# Fitting a nanobody to a helical face of a UPF0147 protein

How can a nanobody's loops cover a helical surface that mixes nonpolar side chains with polar glutamines? Burying hydrocarbon is favorable, but a buried amide needs a hydrogen-bond partner to replace water. This site on UPF0147 protein GXO28_07170, from Methanopyri, poses that problem.

Target: MTDYSQIFEQCRQLLDERIIQDDQIPRNVRRAAKKAIEILEDEGQSPGVRASTAISTLEEVVNDQNTPEYARPVLLQVIAALEQVRDEV

Starting nanobody: QVQLVESGGGLVQAGGSLRLSCAASGRTSGLLAMGWFRQAQGKEREFVATILTYLNISYYTNSVKGRFTISRDDATNTVYLQMNSLKPEDTAIYYCAAAEDLGGYRLYDPGAYGYWGQGTQVTVSS

A model of the two together, with the target as the first chain:
């Protein structure tokens, strides 16, 4: 059973609802979330590559000093979930 | 800073059921995952199940899939493990664990979890 599509969709929803739609979050963090979603939606790449690339994108902003403290758990949760998909063979 | 208290262990016949509870107290708002590990006598601690805080996603080790269900009650910061169709091989001390930051560890890795309960004994007799 490949649960990766369910995981990717839940990550997309969480990023959209808690990061992208919150205009109190700095633009660079919101842009990184949008880019992560685009990466996860690129079906031309394997799920492991999509997960790895999205993780790298979110890691650029998770420790950014301008990232609000309330946003960090959300970003870390997405990273954690994507790490479980990475290279599932 | 976070304290975990397990309950619900005990002795049960094979084929029976138990429900374990783990109540988290303290600064729980930063927890990303809560789950269960178990350690049988003479064996290494092994992953059983975990549930994510912000996503509705649960993970299970293969030997318990279909028999165990992990769930979370956000209002009480309590995680449950419903264990059905119990087998003697499920006999172990069950530990609740919680993680604030997985630090690149996999969810099945004990190293991912910074907080641990004292454990509750589950014994399944044949």
């Amino acid at each position: 059973m490949t649960d990766y599509s369910q995981i990717f969709e839940q990550c997309r929803q969480l990023l959209d609802e808690r990061i992208i739609q919150d205009d109190q979050i700095p633009r660079n963090v919101r842009r990184a979330a949008k880019k992560a979603i685009e990466i996860l939606e690129d079906e031309g790449q394997s799920p492991g590559v999509r997960a790895s690339t999205a993780i790298s994108t979110l890691e650029e902003v998770v420790n950014d000093q301008n990232t609000p403290e309330y946003a960090r758990p959300v970003l870390l949760q997405v990273i954690a979930a994507l790490e479980q998909v990475r290279d599932e063979v | 800073q976070v304290q975990l208290v397990e309950s619900g262990g005990g002795l049960v016949q094979a084929g029976g059921s138990l429900r374990l509870s783990c109540a988290a107290s303290g600064r729980t708002s930063g927890l990303l995952a809560m789950g269960w590990f178990r350690q049988a006598q003479g064996k290494e601690r092994e992953f059983v199940a975990t549930i994510l805080t912000y996503l509705n996603i649960s993970y299970y080790t293969n030997s318990v899939k279909g028999r165990f269900t992990i769930s979370r009650d956000d209002a009480t910061n309590t995680v449950y493990l419903q264990m059905n169709s119990l087998k003697p091989e499920d006999t172990a001390i069950y530990y609740c664990a919680a993680a604030e930051d997985l630090g690149g560890y996999r969810l099945y890795d004990p190293g991912a979890y910074g907080y641990w309960g004292q454990g509750t004994q589950v014994t399944v007799s044949s």

All structures and effects described here are computed, not measured. Numbering runs sequentially along each chain, without an antibody scheme. Each mutant is compared with the parent, the best design so far, and all mutations are in the binder.

## L32D, N56T, Y59L and L102R

Problem: What do L32D, N56T, Y59L and L102R, spanning all three binding loops (CDRs), do together?

Solution: Predicted binding is greatly reduced, and the mutant cannot be placed reliably. In the parent, L32 rests against target P73 and L76, N56 hydrogen-bonds to target Q10, Y59 meets target Q84, and L102 meets target A80. Putting charges at two nonpolar contacts may be costly, but no mutation is isolated.

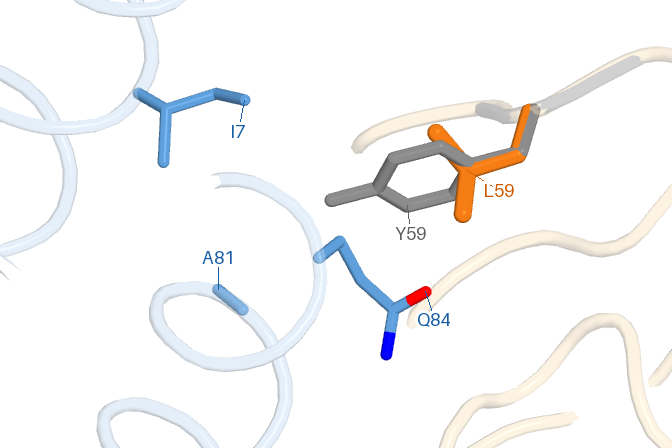
Y59L overlaid on the parent's pose near target I7, A81 and Q84, with the old side chain gray, the new orange and target residues blue. Here and below, any dashes link polar atoms that lie close in one sampled model; the discussion ignores those that don't recur across predictions.

## L55Y

Problem: How does L55Y in CDR2 fare?

Solution: It comes out far behind in the prediction, with no dependable pose. Binder L55 nestles against target Q10, L14 and Q77, where a bulkier, hydroxyl-bearing ring may not fit.

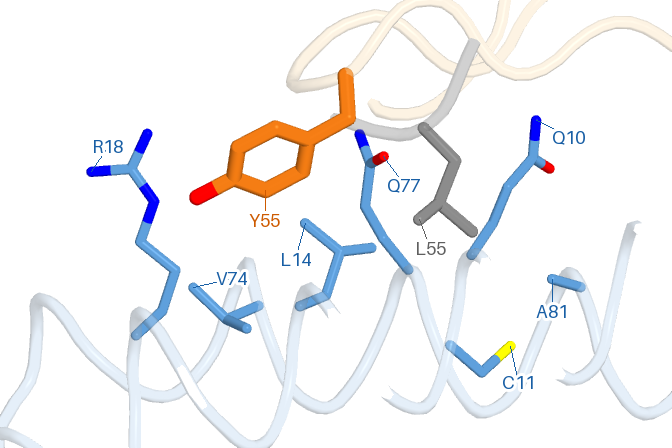
L55Y among target Q10, C11, L14 and Q77.

## L32S

Problem: What follows from L32S in CDR1?

Solution: The mutant is predicted to bind worse, and its placement is uncertain. Small, polar serine probably cannot replace leucine's packing against target P73 and L76.

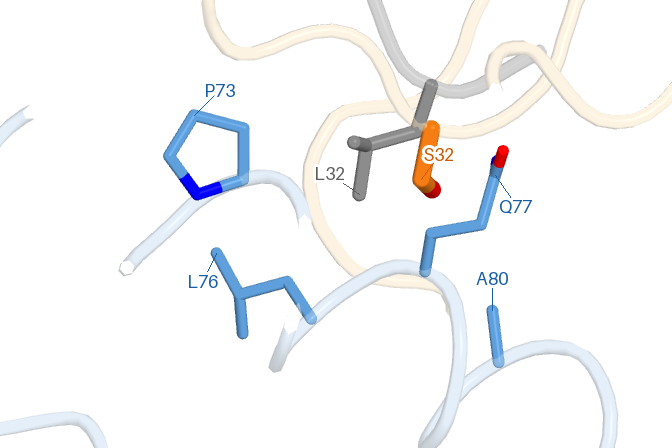
L32S beside target P73, L76, Q77 and A80.

## L52S and Y105W

Problem: What happens when L52S in CDR2 accompanies Y105W in CDR3?

Solution: The pair underperforms badly in silico, leaving no reliable complex. Binder L52 lies against target Q77 and A81, whereas Y105 only grazes target E83. Lost leucine packing is a plausible cause, though the larger tryptophan could contribute.

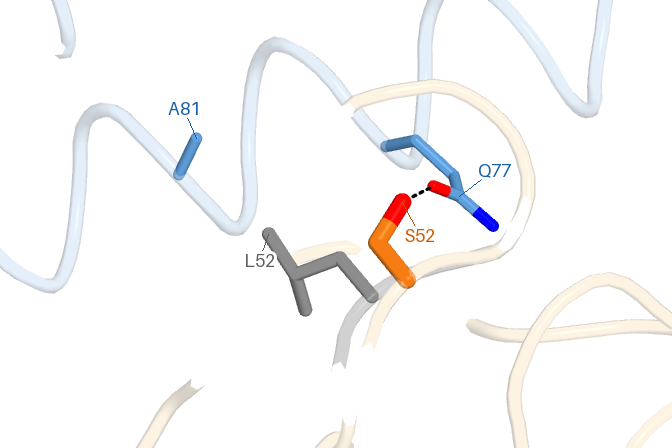
L52S near target Q77 and A81.

## I57G

Problem: What does removing a CDR2 side chain through I57G do?

Solution: The predicted effect is negative, and the pose becomes doubtful. Isoleucine covers target I7 and Q10; glycine lacks that surface and may also loosen the loop.

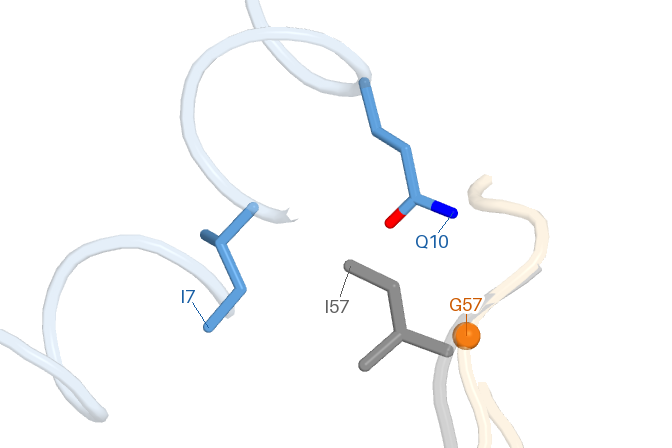
I57G beside target I7 and Q10.

## T53S, Y54F, L55R and D101E

Problem: How do T53S, Y54F and L55R in CDR2 combine with D101E in CDR3?

Solution: Predicted binding is sharply reduced, without a trustworthy pose. Parent residues 53 to 55 all engage target Q77, while D101 has no steady partner. Three mutations are conservative, so the likeliest cause is arginine's charge where leucine meets target L14.

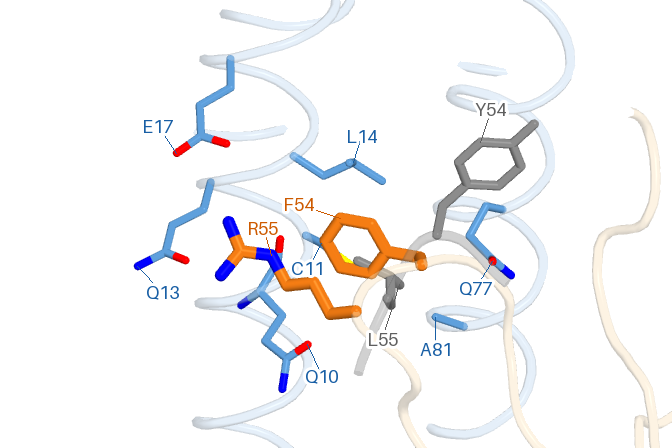
Y54F and L55R overlaid on the parent's pose near target Q10, L14 and Q77.

## L102M

Problem: What is the effect of L102M in CDR3?

Solution: The mutant comes out far ahead in the prediction and becomes the parent. Both side chains contact target A80, and binder L32 loses its backbone hydrogen bond to target Q77. Flexible methionine may fit more comfortably, but the contacts do not explain so large a gain.

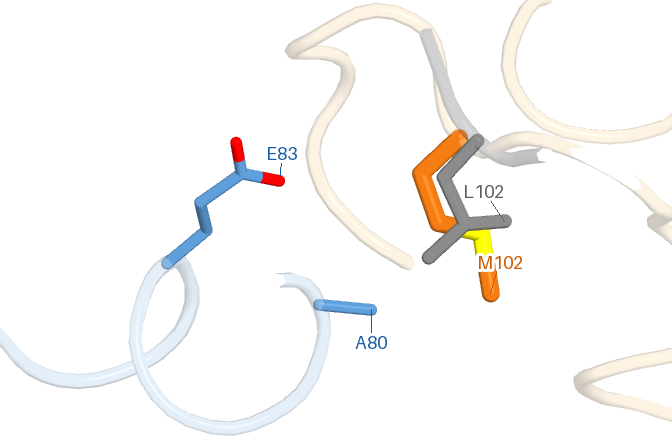
L102M near target A80 and E83.

## Y54L

Problem: How does Y54L, removing a CDR2 aromatic ring, compare?

Solution: Predicted binding is essentially unchanged, so the parent stays. Leucine trades target L14 and P73 for V74, keeping the packing and backbone hydrogen bond with target Q77. Nearby, the binder gains some hydrogen bonds and loses some packing. This patch seems to accept different hydrophobic shapes.

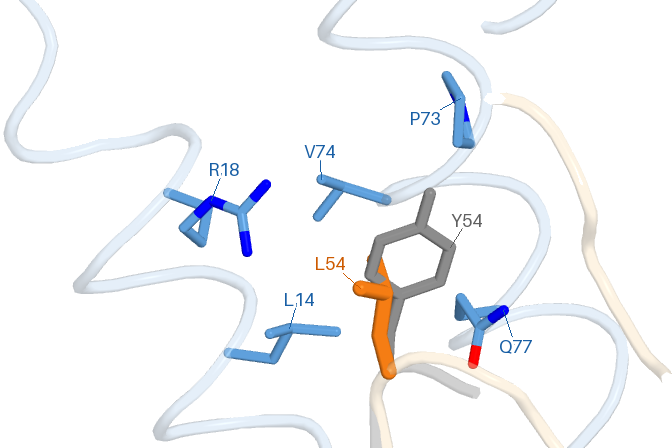
Y54L among target L14, P73, V74 and Q77.

## N56Y

Problem: What does N56Y do in CDR2?

Solution: It is predicted to bind much worse. Asparagine's backbone bonds to target Q10, whereas tyrosine finds no lasting contact. Binder L107 also loses a backbone bond to target Q84, and new bonds from L32 and L55 to target Q77 apparently do not compensate.

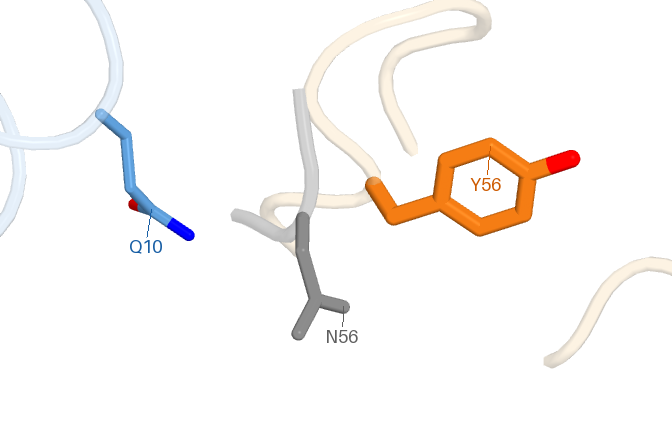
N56Y beside target Q10.

## N56A

Problem: And N56A, a small side chain at the same position?

Solution: The predicted effect is again strongly negative. The same bonds disappear, as does binder M102's contact with target A80. Since large and small replacements both suffer, asparagine may support this parent's loop shape.

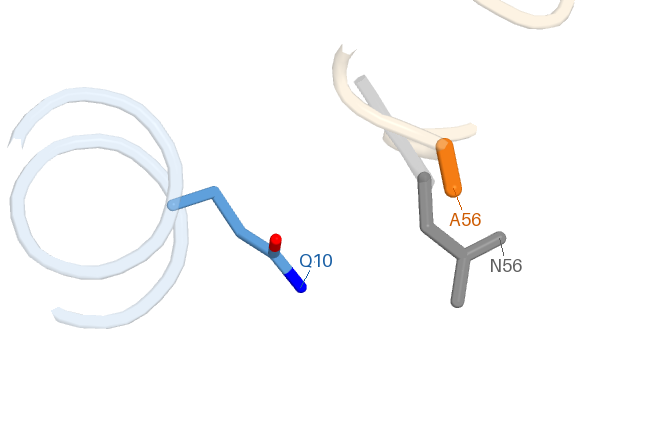
N56A beside target Q10.

## A33S, Y54L, R106K and P110L

Problem: What results from combining A33S in CDR1, Y54L in CDR2, and R106K and P110L in CDR3?

Solution: The mutant is about level in the prediction and is not kept. Binder L54 covers target L14, V74 and Q77. K106 exchanges arginine's packing against target R86 for a salt bridge to target D87, but stays near R86's positive charge. Binder positions 33 and 110 make no persistent contact before or after.

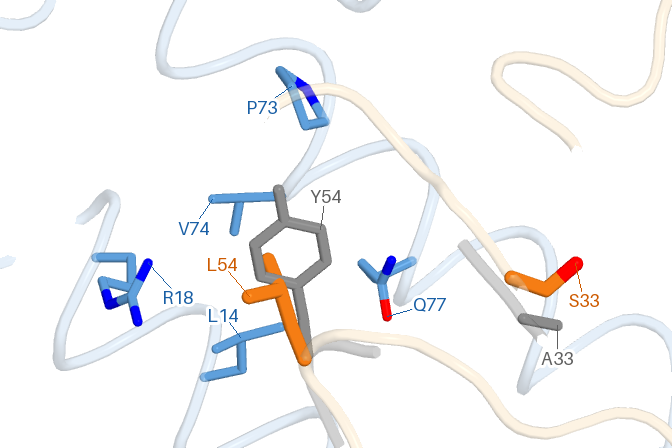
Y54L and A33S with target L14, P73, V74 and Q77.

## Y54L and R106K

Problem: How do Y54L and R106K behave as a pair?

Solution: Predicted binding is again about unchanged, and the parent stays. Binder L54 meets target V74 and Q77, and K106 pairs with target D87. The matching result suggests that A33S and P110L together matter little.

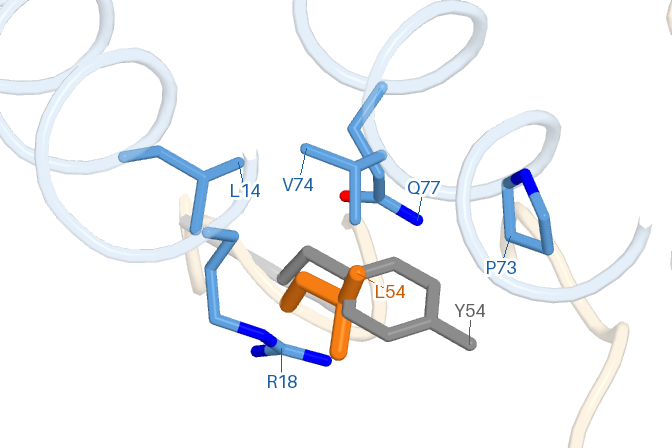
Y54L near target P73, V74 and Q77.

## T53W and Y54M

Problem: What do the adjacent CDR2 mutations T53W and Y54M do?

Solution: They outperform the parent in silico and are carried forward. Binder M54 keeps tyrosine's contacts with target L14, P73 and Q77 and adds V74. W53 only brushes target Q77, losing threonine's backbone bond. The binder backbone gains bonds from L32 and L55 to target Q77, and L55 replaces N56 in bonding to target Q10. Fuller coverage by methionine may help, but neither mutation is tested alone.

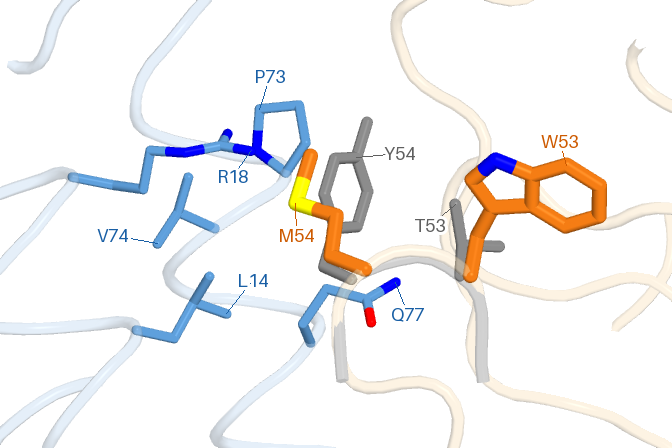
Y54M and T53W with target L14, P73, V74 and Q77.

## R106K

Problem: What does R106K do by itself?

Solution: The predicted effect is roughly neutral, so arginine stays. In this parent, R106 already forms a salt bridge with target D87 while lying near target R86, and lysine reproduces that balance of opposite and like charges.

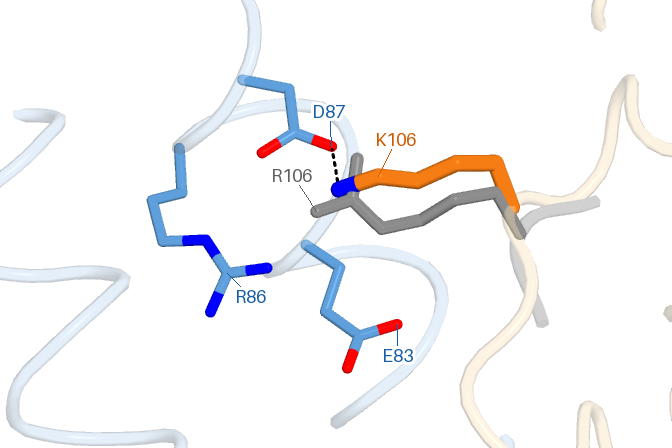
R106K near target E83, R86 and D87.

## S29Y, D101A, M102L and G111E

Problem: How does S29Y in CDR1 fare with D101A, M102L and G111E in CDR3?

Solution: Predicted binding is improved, making this the parent. Unlike serine, binder Y29 reaches target Y70 and P73, and it hydrogen-bonds to the Y70 backbone. A101 gives up a salt bridge to target R72, the restored L102 only skims target A80 and E83, and E111 stays unengaged. Binder R106 also loses its bridge to target D87 and its closeness to target R86. The new aromatic contact plausibly outweighs the losses, though it is not isolated.

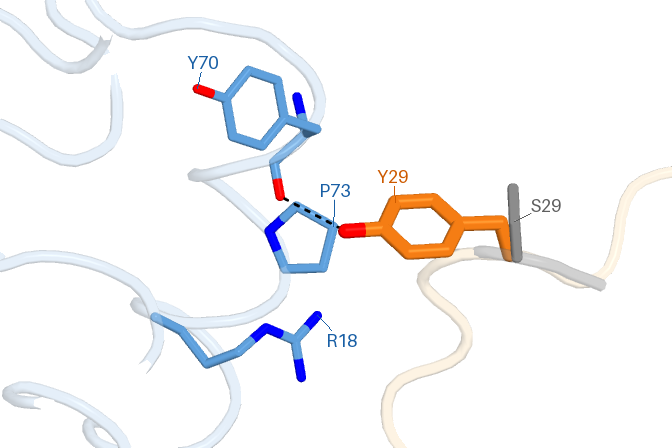
S29Y beside target R18, Y70 and P73.

## L52P

Problem: What does L52P do to CDR2?

Solution: The mutant falls far behind in the prediction. Leucine covers target A80 and A81, whereas proline merely grazes target Q77. Binder Y29 also loses its contacts with target Y70 and P73, despite gains elsewhere, suggesting that rigid proline shifts how the loops sit.

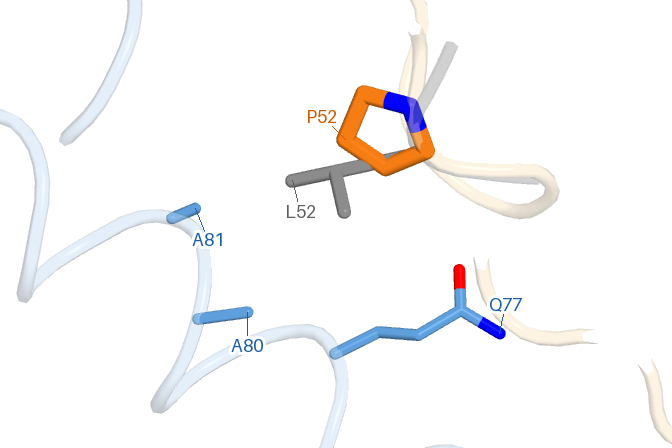
L52P near target Q77, A80 and A81.

## G30A, L55Q, Y59R and L102F

Problem: What is the joint effect of G30A, L55Q, Y59R and L102F?

Solution: Predicted binding is much reduced, and no convincing pose emerges. Parent L55 sits against target Q10, C11, L14 and Q77, and Y59 against target Q84, while G30 and L102 touch the target only lightly. A polar replacement for L55 is a plausible cause, but the others may share responsibility.

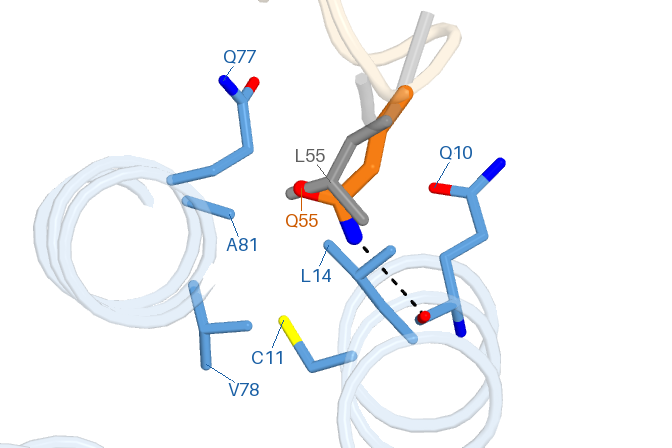
L55Q among target Q10, C11, L14 and Q77.

## The resulting design

The best design carries S29Y, T53W, Y54M, D101A and G111E. It has a confidently modelled interface and is predicted to bind far better than the start.

Sequence: QVQLVESGGGLVQAGGSLRLSCAASGRTYGLLAMGWFRQAQGKEREFVATILWMLNISYYTNSVKGRFTISRDDATNTVYLQMNSLKPEDTAIYYCAAAEALGGYRLYDPEAYGYWGQGTQVTVSS

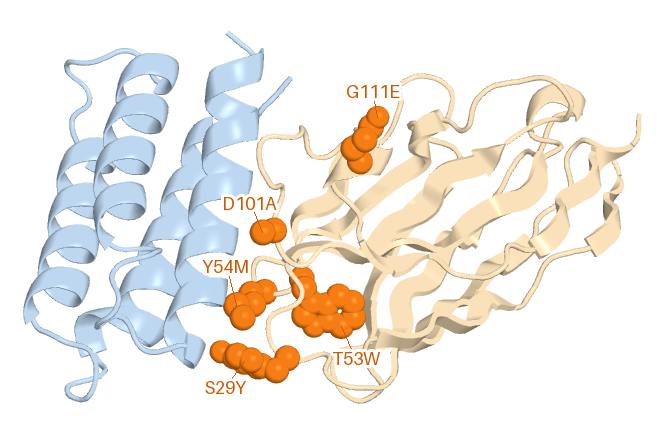
The final complex, with the target pale blue, the binder pale orange and side chains that differ from the start as orange spheres.

## What this target wants

The predictions favor hydrophobic side chains against the helices, with the binder's backbone hydrogen-bonding to target Q10 and Q77. Aliphatic residues carry the core: binder L32 on target L76, L52 on target A80 and A81, L55 on target C11 and L14, and I57 on target I7. Binder Y59 and L107 cover target Q84.

Binder position 54 accepts tyrosine, leucine or methionine, and the favored combinations pair M54 with W53 and extend Y29 toward target Y70. At binder position 102, methionine is strongly favored in the starting design, though leucine returns in the best combination. Arginine and lysine serve about equally at 106.

The predictions argue against shrinking binder L32 or I57, putting proline at 52 or tyrosine at 55, and replacing N56 with alanine or tyrosine. Every mutant that puts a polar or charged residue in place of L32, L52 or L55 is predicted to bind worse, so these positions are best kept aliphatic.